The target is a head-tail adaptor protein from Brevundimonas.

Target sequence: MSPPRRLAELLEPVEAETPYGGRSVSYQPLGWTWVALAPRARRTGTEAGRDAGIETTTAETRADARLQVGRRLRLADEDWEIVTLDGISPGRVRLGLERRR

Starting nanobody, numbered sequentially along the chain: ELQLVESGGGLVQAGGSLTVSCAASGDTFSIPFMGWSRQAPGKERELVAEILSNGLTEYADTVKGRFTISRDNAKNTLYLQMNSLKPEDTAMYYCAAPTPRSRDEFYSHWGQGTQVTVSG

A model of the two together, with the target as the first chain:
Amino acid sequence: MSPPRRLAELLEPVEAETPYGGRSVSYQPLGWTWVALAPRARRTGTEAGRDAGIETTTAETRADARLQVGRRLRLADEDWEIVTLDGISPGRVRLGLERRR
Amino acid sequence: ELQLVESGGGLVQAGGSLTVSCAASGDTFSIPFMGWSRQAPGKERELVAEILSNGLTEYADTVKGRFTISRDNAKNTLYLQMNSLKPEDTAMYYCAAPTPRSRDEFYSHWGQGTQVTVSG
């Protein structure tokens, strides 16, 4: 029942003002952790709402204050945004992850 | 700055044994946990084993019962004893640790890796 654990790099967005008065976003690495990753799913649009090109999954990992909605997990060459975070047992959390292609 | 250097890799026949080591140097005070991972060509890096400062260990299911992680704090050295080796164990083996003295549950330092090749 245990999915294989995969290495994930936690990234936080950092905004900076450009020389021209605009904003840019870069990503600061915060370290690596092992996650148990569920098989990905692809959402396709319906006639009422379109979500074409969005992939979703969940990841389970050790709880840590650095895991926050809006941060990203890099898994191999793919960046996943953390969109939900829920405790599942003491010291363990489940992350809802989304990726746009 | 904490530095990790793996050694002890090599070619070994299936069913054989090999020990790889990871020497920690530089800022080695109060490292709360260490771990081994591996990466075979064309595959993602995978967890092999972890050891906490209190000696508790965890193993990937694929190596449980065959591999033993241990840590010699006096020598600042992490070991992985690998027994009953299979061709599927062929990979580059990496040592990792968090920032010393941190409360983080995240790795921040990696070694360069040592190659283990299991023939047969």
């Amino acid at each position: 029942m245990s999915p294989p654990r995969r290495l994930a790099e936690l990234l936080e967005p950092v905004e900076a003002e450009t020389p021209y008065g605009g904003r840019s976003v870069s990503y600061q690495p915060l370290g690596w952790t092992w996650v148990a990753l569920a098989p990905r799913a692809r959402r396709t649009g319906t006639e009422a709402g379109r979500d074409a090109g969005i992939e979703t999954t969940t990841a389970e990992t050790r709880a840590d204050a650095r895991l926050q909605v809006g941060r990203r997990l890099r898994l191999a060459d793919e960046d996943w945004e953390i969109v939900t975070l829920d405790g599942i047992s003491p010291g363990r959390v489940r992350l809802g992850l989304e990726r746009r292609r | 700055e904490l530095q990790l250097v793996e050694s002890g890799g090599g070619l070994v026949q299936a069913g054989g044994s090999l020990t790889v080591s990871c020497a920690a140097s530089g800022d080695t005070f109060s490292i709360p946990f260490m771990g081994w991972s591996r990466q075979a060509p064309g595959k993602e890096r995978e967890l092999v084993a972890e050891i906490l400062s209190n000696g508790l260990t965890e193993y990937a299911d694929t190596v449980k019962g065959r591999f033993t992680i241990s840590r010699d704090n006096a020598k600042n050295t992490l070991y992985l004893q690998m027994n009953s080796l299979k061709p599927e164990d062929t990979a580059m083996y990496y040592c990792a640790a968090p920032t010393p003295r941190s409360r983080d549950e995240f790795y921040s330092h990696w070694g360069q890796g040592t190659q283990v090749t299991v023939s047969g």

All structures, and all gains, losses and neutral effects described here, are computed estimates rather than measurements.

## Variant 1: F106Y

The starting nanobody is the first template. F106Y adds a hydroxyl to Phe106 in its CDR3 loop, whose ring nestles among target residues Leu10, Gly31, Trp32, Thr33, Asp64, Arg66 and Leu67. Predicted binding is much weaker, and the change is dropped. No reliable complex is obtained, possibly because this snug, partly nonpolar pocket cannot accommodate a hydroxyl.

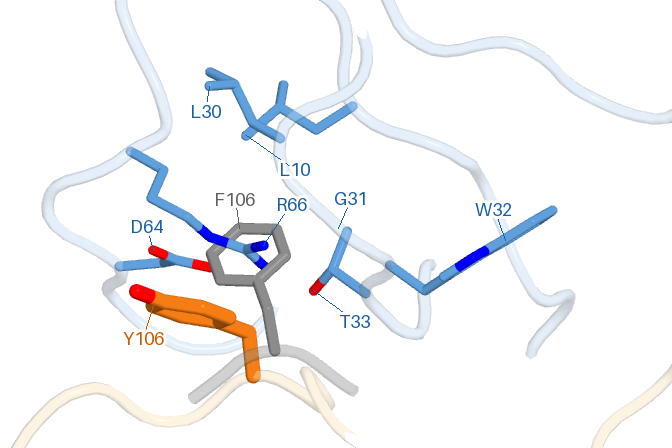
F106Y, with the old side chain gray, the new one orange, and target residues including Leu10 and Trp32 blue. In every panel, a dashed line is a polar contact in that particular model; only those that persist from model to model count as bonds in the text.

## Variant 2: D104S

In CDR3, D104S replaces an aspartate that forms a salt bridge with target Arg66. Predicted binding is improved, and this variant becomes the template. Ser104 only grazes target Asp64 and Arg66. Removing a negative charge near Asp64 may be worth more than the lost bridge.

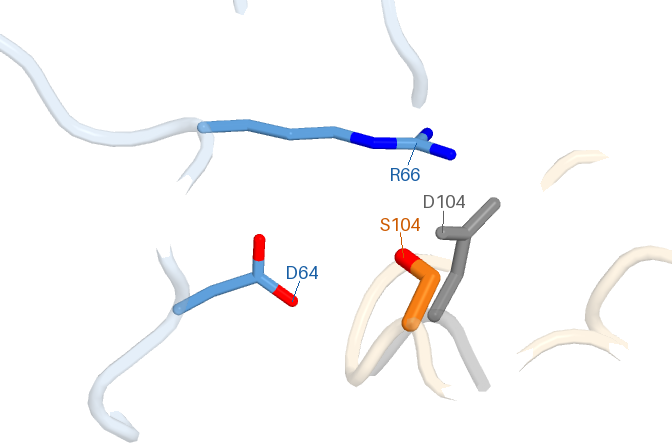
D104S beside target Asp64 and Arg66.

## Variant 3: E105K

E105K reverses a charge in CDR3. Glu105 lies against target Arg62 and forms a salt bridge with it, while its backbone hydrogen-bonds to Arg62 and Asp64. The change reduces predicted binding and is not kept. Lys105 preserves the packing and backbone bonds but loses the bridge, and probably repels the arginine.

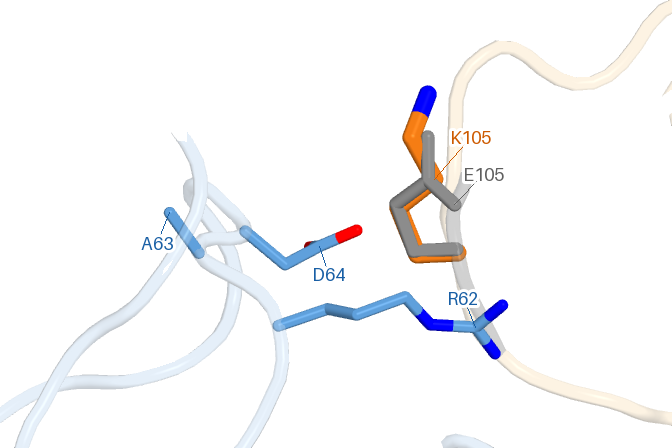
E105K with target Arg62, Ala63 and Asp64.

## Variant 4: R103S and Y107N

Two CDR3 residues change together. R103S replaces an arginine that brushes target Asp64, and Y107N replaces a tyrosine that rests on target Trp34 and shares a backbone hydrogen bond with Trp32. Predicted binding is greatly reduced, so neither is retained. The nanobody cannot be placed with confidence. Loss of aromatic packing is a plausible cause, although the pair does not separate the two effects.

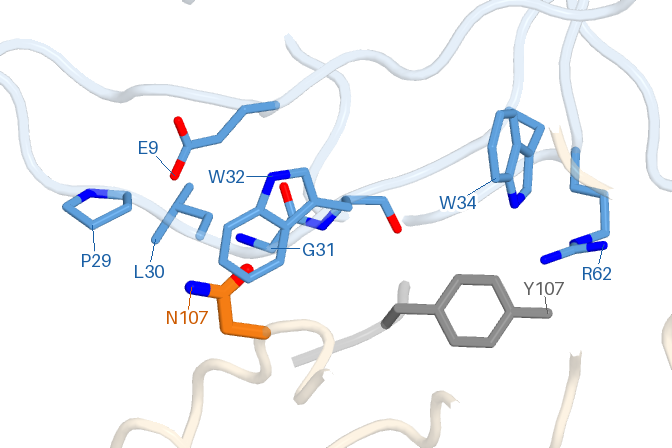
Y107N overlaid on the template's pose, near target Trp32 and Trp34.

## Variant 5: F106N

F106N puts a small polar amide in place of the CDR3 ring that contacts target Leu10, Trp32 and Leu67. The template stays, as predicted binding is far weaker. No dependable binding mode emerges, and asparagine is presumably too small and polar to fill the pocket.

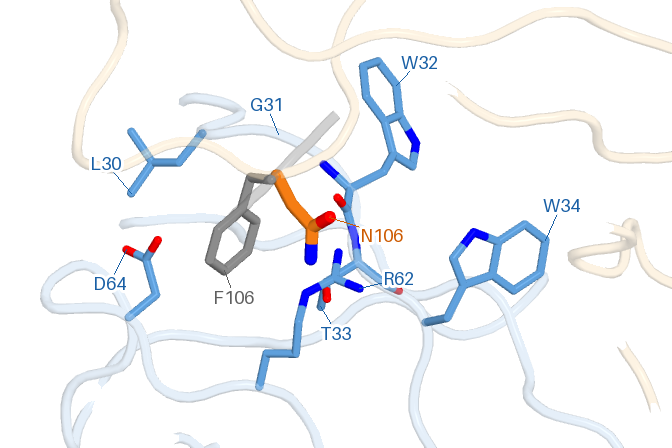
F106N overlaid on the template's pose, near target Gly31, Trp32 and Thr33.

## Variant 6: R103Y

R103Y exchanges the CDR3 arginine at the fringe of target Asp64 for an aromatic residue. Predicted binding is essentially unchanged, and the template keeps Arg103. Tyr103 makes the same marginal contact, suggesting that this side chain contributes little.

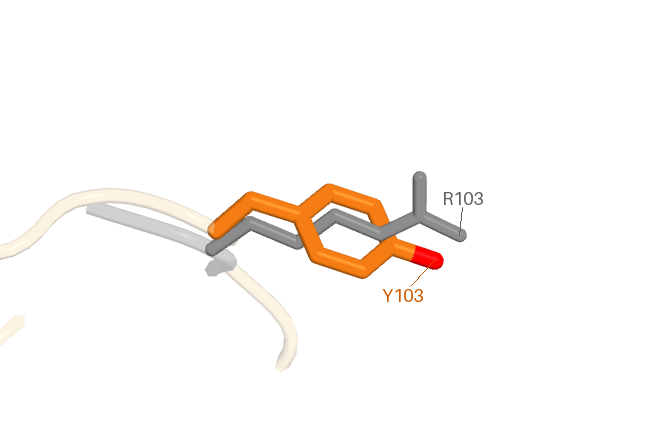
R103Y, with no target residue near enough to be drawn.

## Variant 7: F106R

With F106R, a long, charged side chain replaces the CDR3 phenylalanine seated against target Leu10 and Leu67. Predicted binding is sharply reduced, and Phe106 stays. The modelled complex is uncertain, but burying a positive charge among leucines and near target Arg66 is likely to be costly.

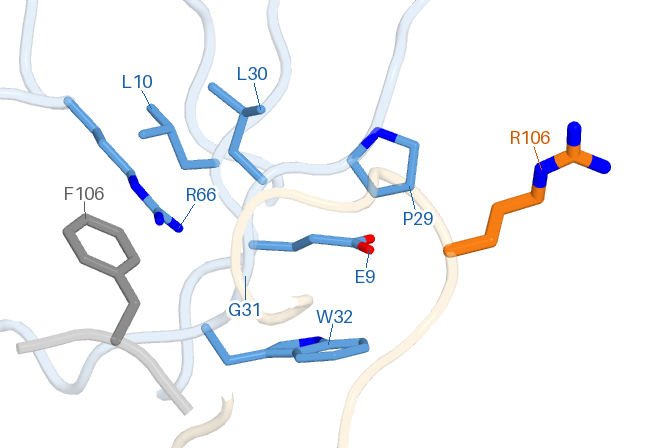
F106R overlaid on the template's pose, near target Leu10, Trp32 and Arg66.

## Variant 8: Y107V

Y107V alters only the CDR3 tyrosine that pairs with the backbone of target Trp32 and leans on Trp34. This variant has much weaker predicted binding and is set aside. It yields no trustworthy structure. Since valine could still supply the backbone bond, the missing aromatic ring is the likelier cause.

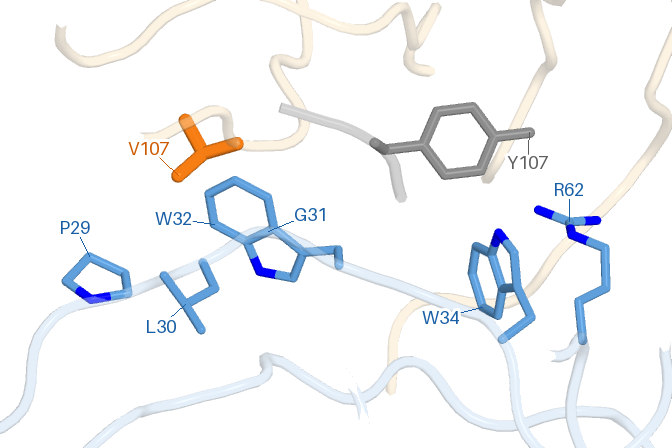
Y107V overlaid on the template's pose, near target Trp32 and Trp34.

## Variant 9: F33W

In CDR1, F33W enlarges a ring that lightly touches target Arg62. Predicted binding is weaker, leaving the template as it is. Trp33 touches the arginine just as lightly, so the contacts do not explain the loss.

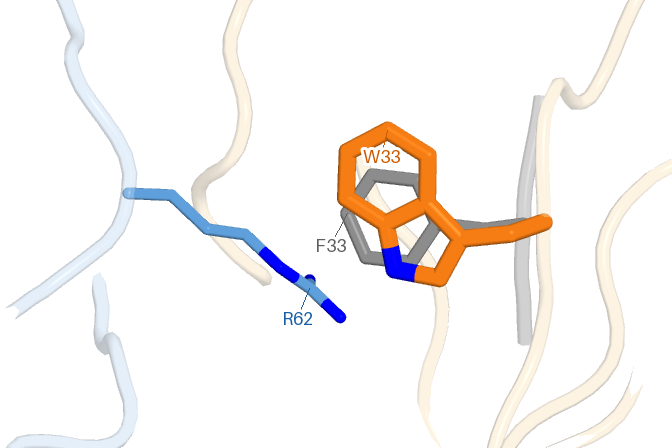
F33W beside target Arg62.

## Variant 10: E105G and F106G

E105G and F106G strip two adjacent CDR3 side chains, the glutamate paired with target Arg62 and the phenylalanine in the pocket by target Leu10. Together they greatly reduce predicted binding, and the variant is discarded. No convincing complex results. An emptied pocket, a lost salt bridge and a more flexible loop could all contribute.

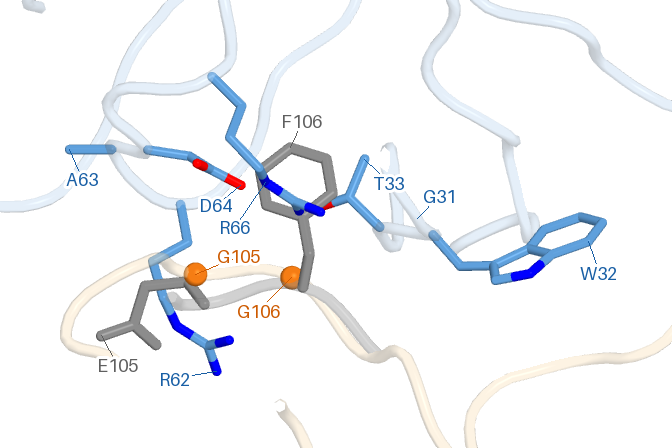
E105G and F106G with target residues including Trp32, Arg62 and Asp64.

## Variant 11: P98S and E105G

Here E105G is combined with P98S. Both sit in CDR3, where Glu105 bridges to target Arg62 and Pro98 makes no consistent target contact. Predicted binding is stronger, and both changes enter the template.

Gly105 loses the salt bridge but keeps the backbone hydrogen bonds to target Arg62 and Asp64, while Ser98 still has no steady partner. Elsewhere, binder Phe33 now packs against target Arg62, and binder Phe106 against target Arg66. The loop may settle more closely onto the surface, though neither change can be credited alone.

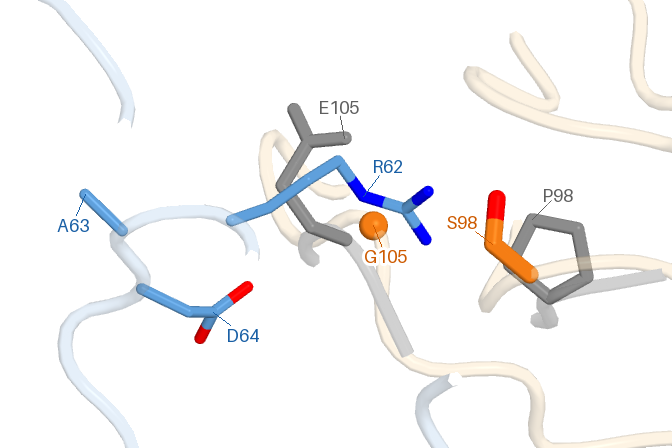
E105G and P98S with target Arg62, Ala63 and Asp64.

## Variant 12: G105R

G105R adds a large, positive side chain where the CDR3 glycine bonds through its backbone to target Arg62 and Asp64. Predicted binding is far weaker, so glycine remains. Arg105 lies against Arg62 but keeps only the backbone bond to Asp64, and binder Ser104 loses its own hydrogen bond to that aspartate. As with lysine, a positive charge seems ill suited here, and bulk may also displace the loop.

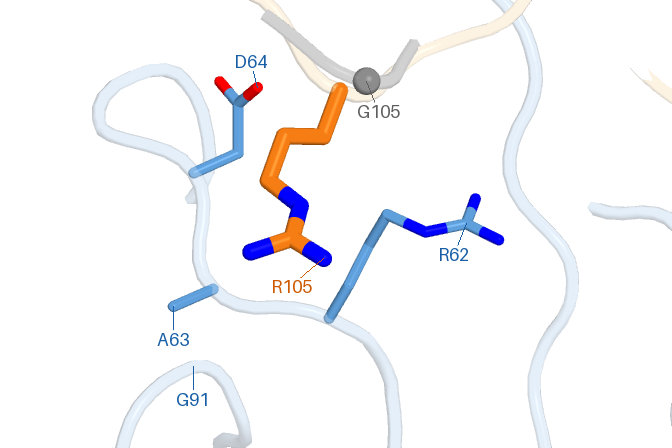
G105R with target Arg62, Ala63, Asp64 and Gly91.

## Variant 13: E50I

Glu50 in CDR2 forms a salt bridge with target Arg62, and E50I makes the position nonpolar. The result is a large reduction in predicted binding, and the change is rejected. The nanobody's placement becomes uncertain, perhaps because Arg62 is left at the interface without its acidic partner.

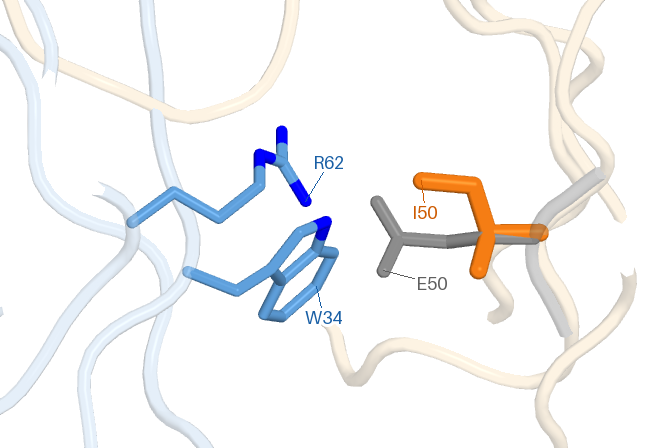
E50I overlaid on the template's pose, near target Trp34 and Arg62.

## Variant 14: F33V

F33V shrinks the CDR1 residue that now rests against target Arg62. Predicted binding improves, and Val33 joins the template. Valine maintains that contact, while binder Ser104 gains packing and a hydrogen bond with target Arg66. A compact side chain may leave CDR3 more room to seat itself.

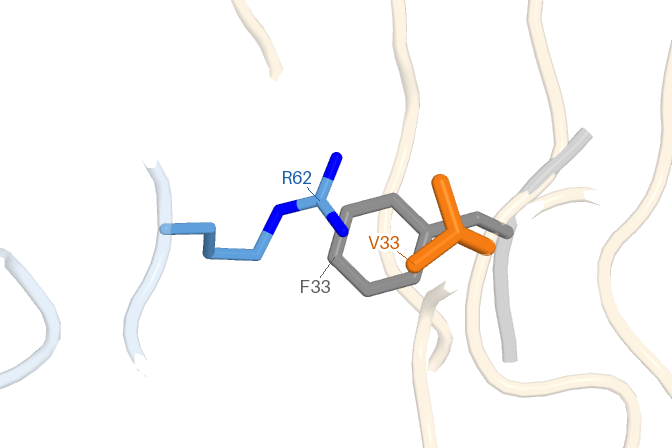
F33V beside target Arg62.

## Variant 15: F106G

F106G, now made singly, removes the CDR3 ring surrounded by target Leu10, Trp32, Arg66 and Leu67. Predicted binding is much reduced, and the template is retained. There is no well-defined complex, consistent with a pocket that needs to be filled.

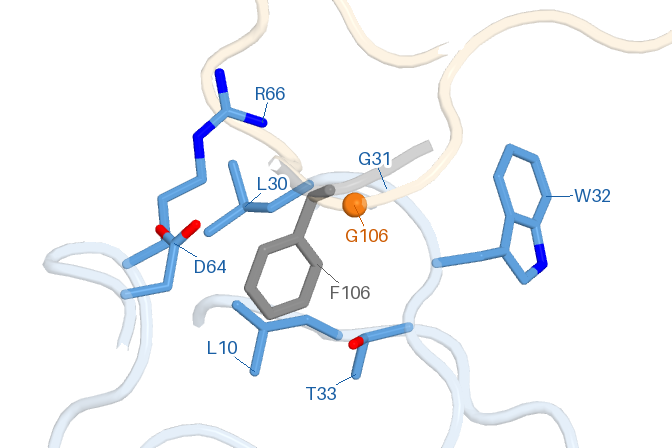
F106G overlaid on the template's pose, near target Leu10, Trp32 and Arg66.

## Variant 16: S108M

S108M lengthens a CDR3 residue that only skims target Trp32. Predicted binding becomes far weaker, and Ser108 is kept. No reliable arrangement is found. Serine's slight contact does not explain so large an effect, though methionine might crowd the interface or reshape the loop.

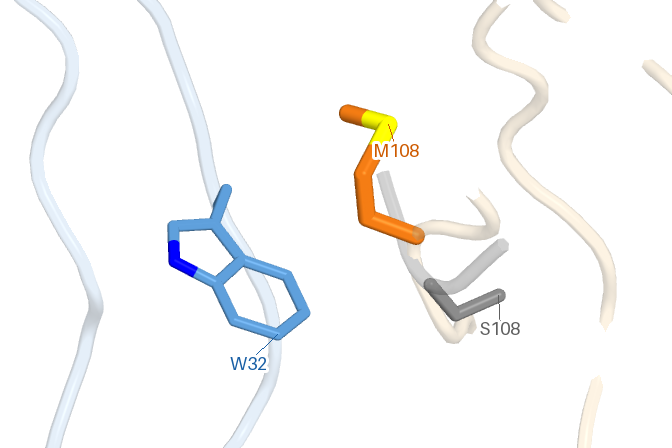
S108M overlaid on the template's pose, near target Trp32.

## Variant 17: V33Y and S102E

V33Y places a ring where the CDR1 valine meets target Arg62, and S102E adds an acid where a CDR3 serine scarcely reaches target Arg66. The pair weakens predicted binding and is not carried forward. Tyr33 still contacts Arg62 and Glu102 gains a salt bridge with Arg66, but binder Tyr107 loses its packing against target Trp32. Bulk at position 33 may shift the interface, although the effects are not separated.

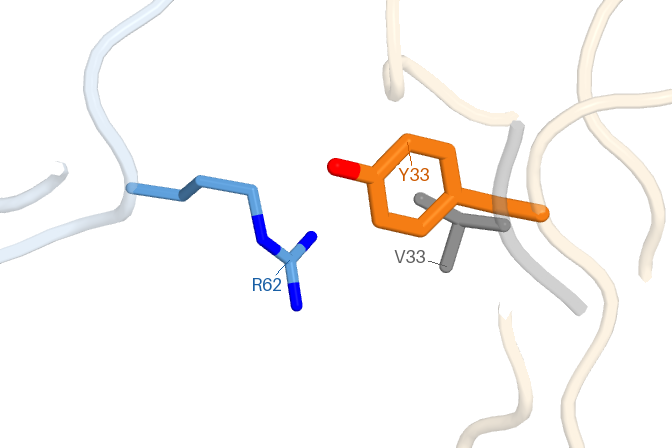
V33Y beside target Arg62.

## Variant 18: V33E

V33E substitutes an acid for the CDR1 valine lying against target Arg62. Predicted binding is reduced, so valine stays. Glu33 forms a salt bridge with Arg62, but hydrogen bonds from binder Ser104 to target Arg66 and from the binder's Gly105 backbone to Arg62 disappear. The new pairing may draw the arginine away from CDR3.

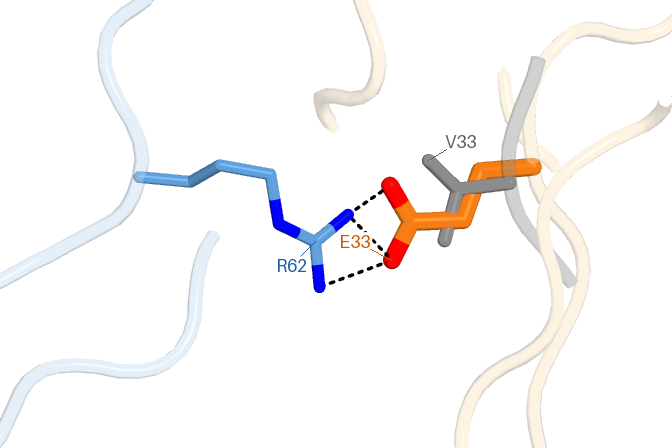
V33E beside target Arg62.

## Variant 19: S102K

S102K introduces a positive charge at the CDR3 serine in faint contact with target Arg66. Predicted binding is about the same, and the template stands. Lys102 has no persistent target contact and probably points into solvent.

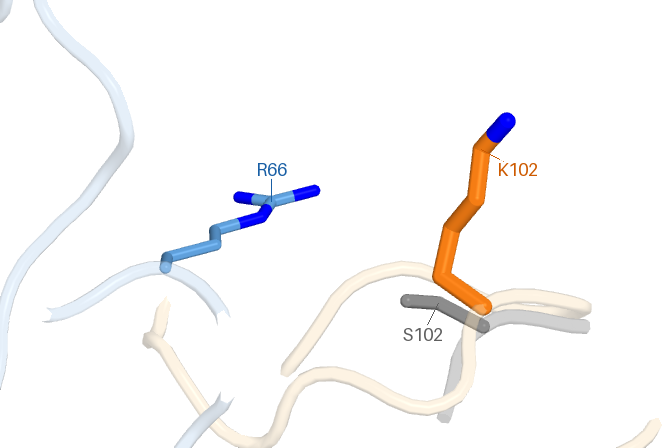
S102K near target Arg66.

## The final design

The best design is variant 14, which carries F33V, P98S, D104S and E105G. Its predicted binding is much stronger than that of the starting nanobody, and its interface is modelled with confidence.

Final sequence: ELQLVESGGGLVQAGGSLTVSCAASGDTFSIPVMGWSRQAPGKERELVAEILSNGLTEYADTVKGRFTISRDNAKNTLYLQMNSLKPEDTAMYYCAASTPRSRSGFYSHWGQGTQVTVSG

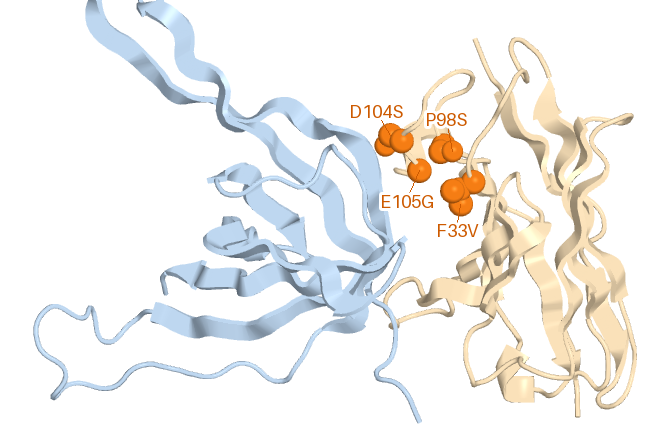
The final complex, with the target pale blue, the binder pale orange and side chains that differ from the start as orange spheres.

The predictions favor two aromatic anchors in CDR3: phenylalanine at 106, in the pocket lined by target Leu10, Trp32 and Leu67, and tyrosine at 107, along the target strand bearing Trp32 and Trp34. Around target Arg62, Asp64 and Arg66, they favor an acid at binder position 50, a compact nonpolar residue at 33, serine at 104 and glycine at 105, the last accompanied by Ser98.

Other modelled contacts were never varied. Binder Ser37, Arg45 and Leu47 cover target Trp34, and binder Trp110 meets target Leu7 and Trp32. Binder Glu44, Glu58 and Asp61 pair with target Arg6, Arg5 and Ser2, respectively.

Binder positions 102 and 103 appear tolerant. The predictions disfavor replacing either anchor or Glu50, a positive charge at 105, a large ring or an acid at 33, and methionine at 108. They also argue against adding a salt bridge at the expense of the packing and hydrogen bonds that hold CDR3 against the target.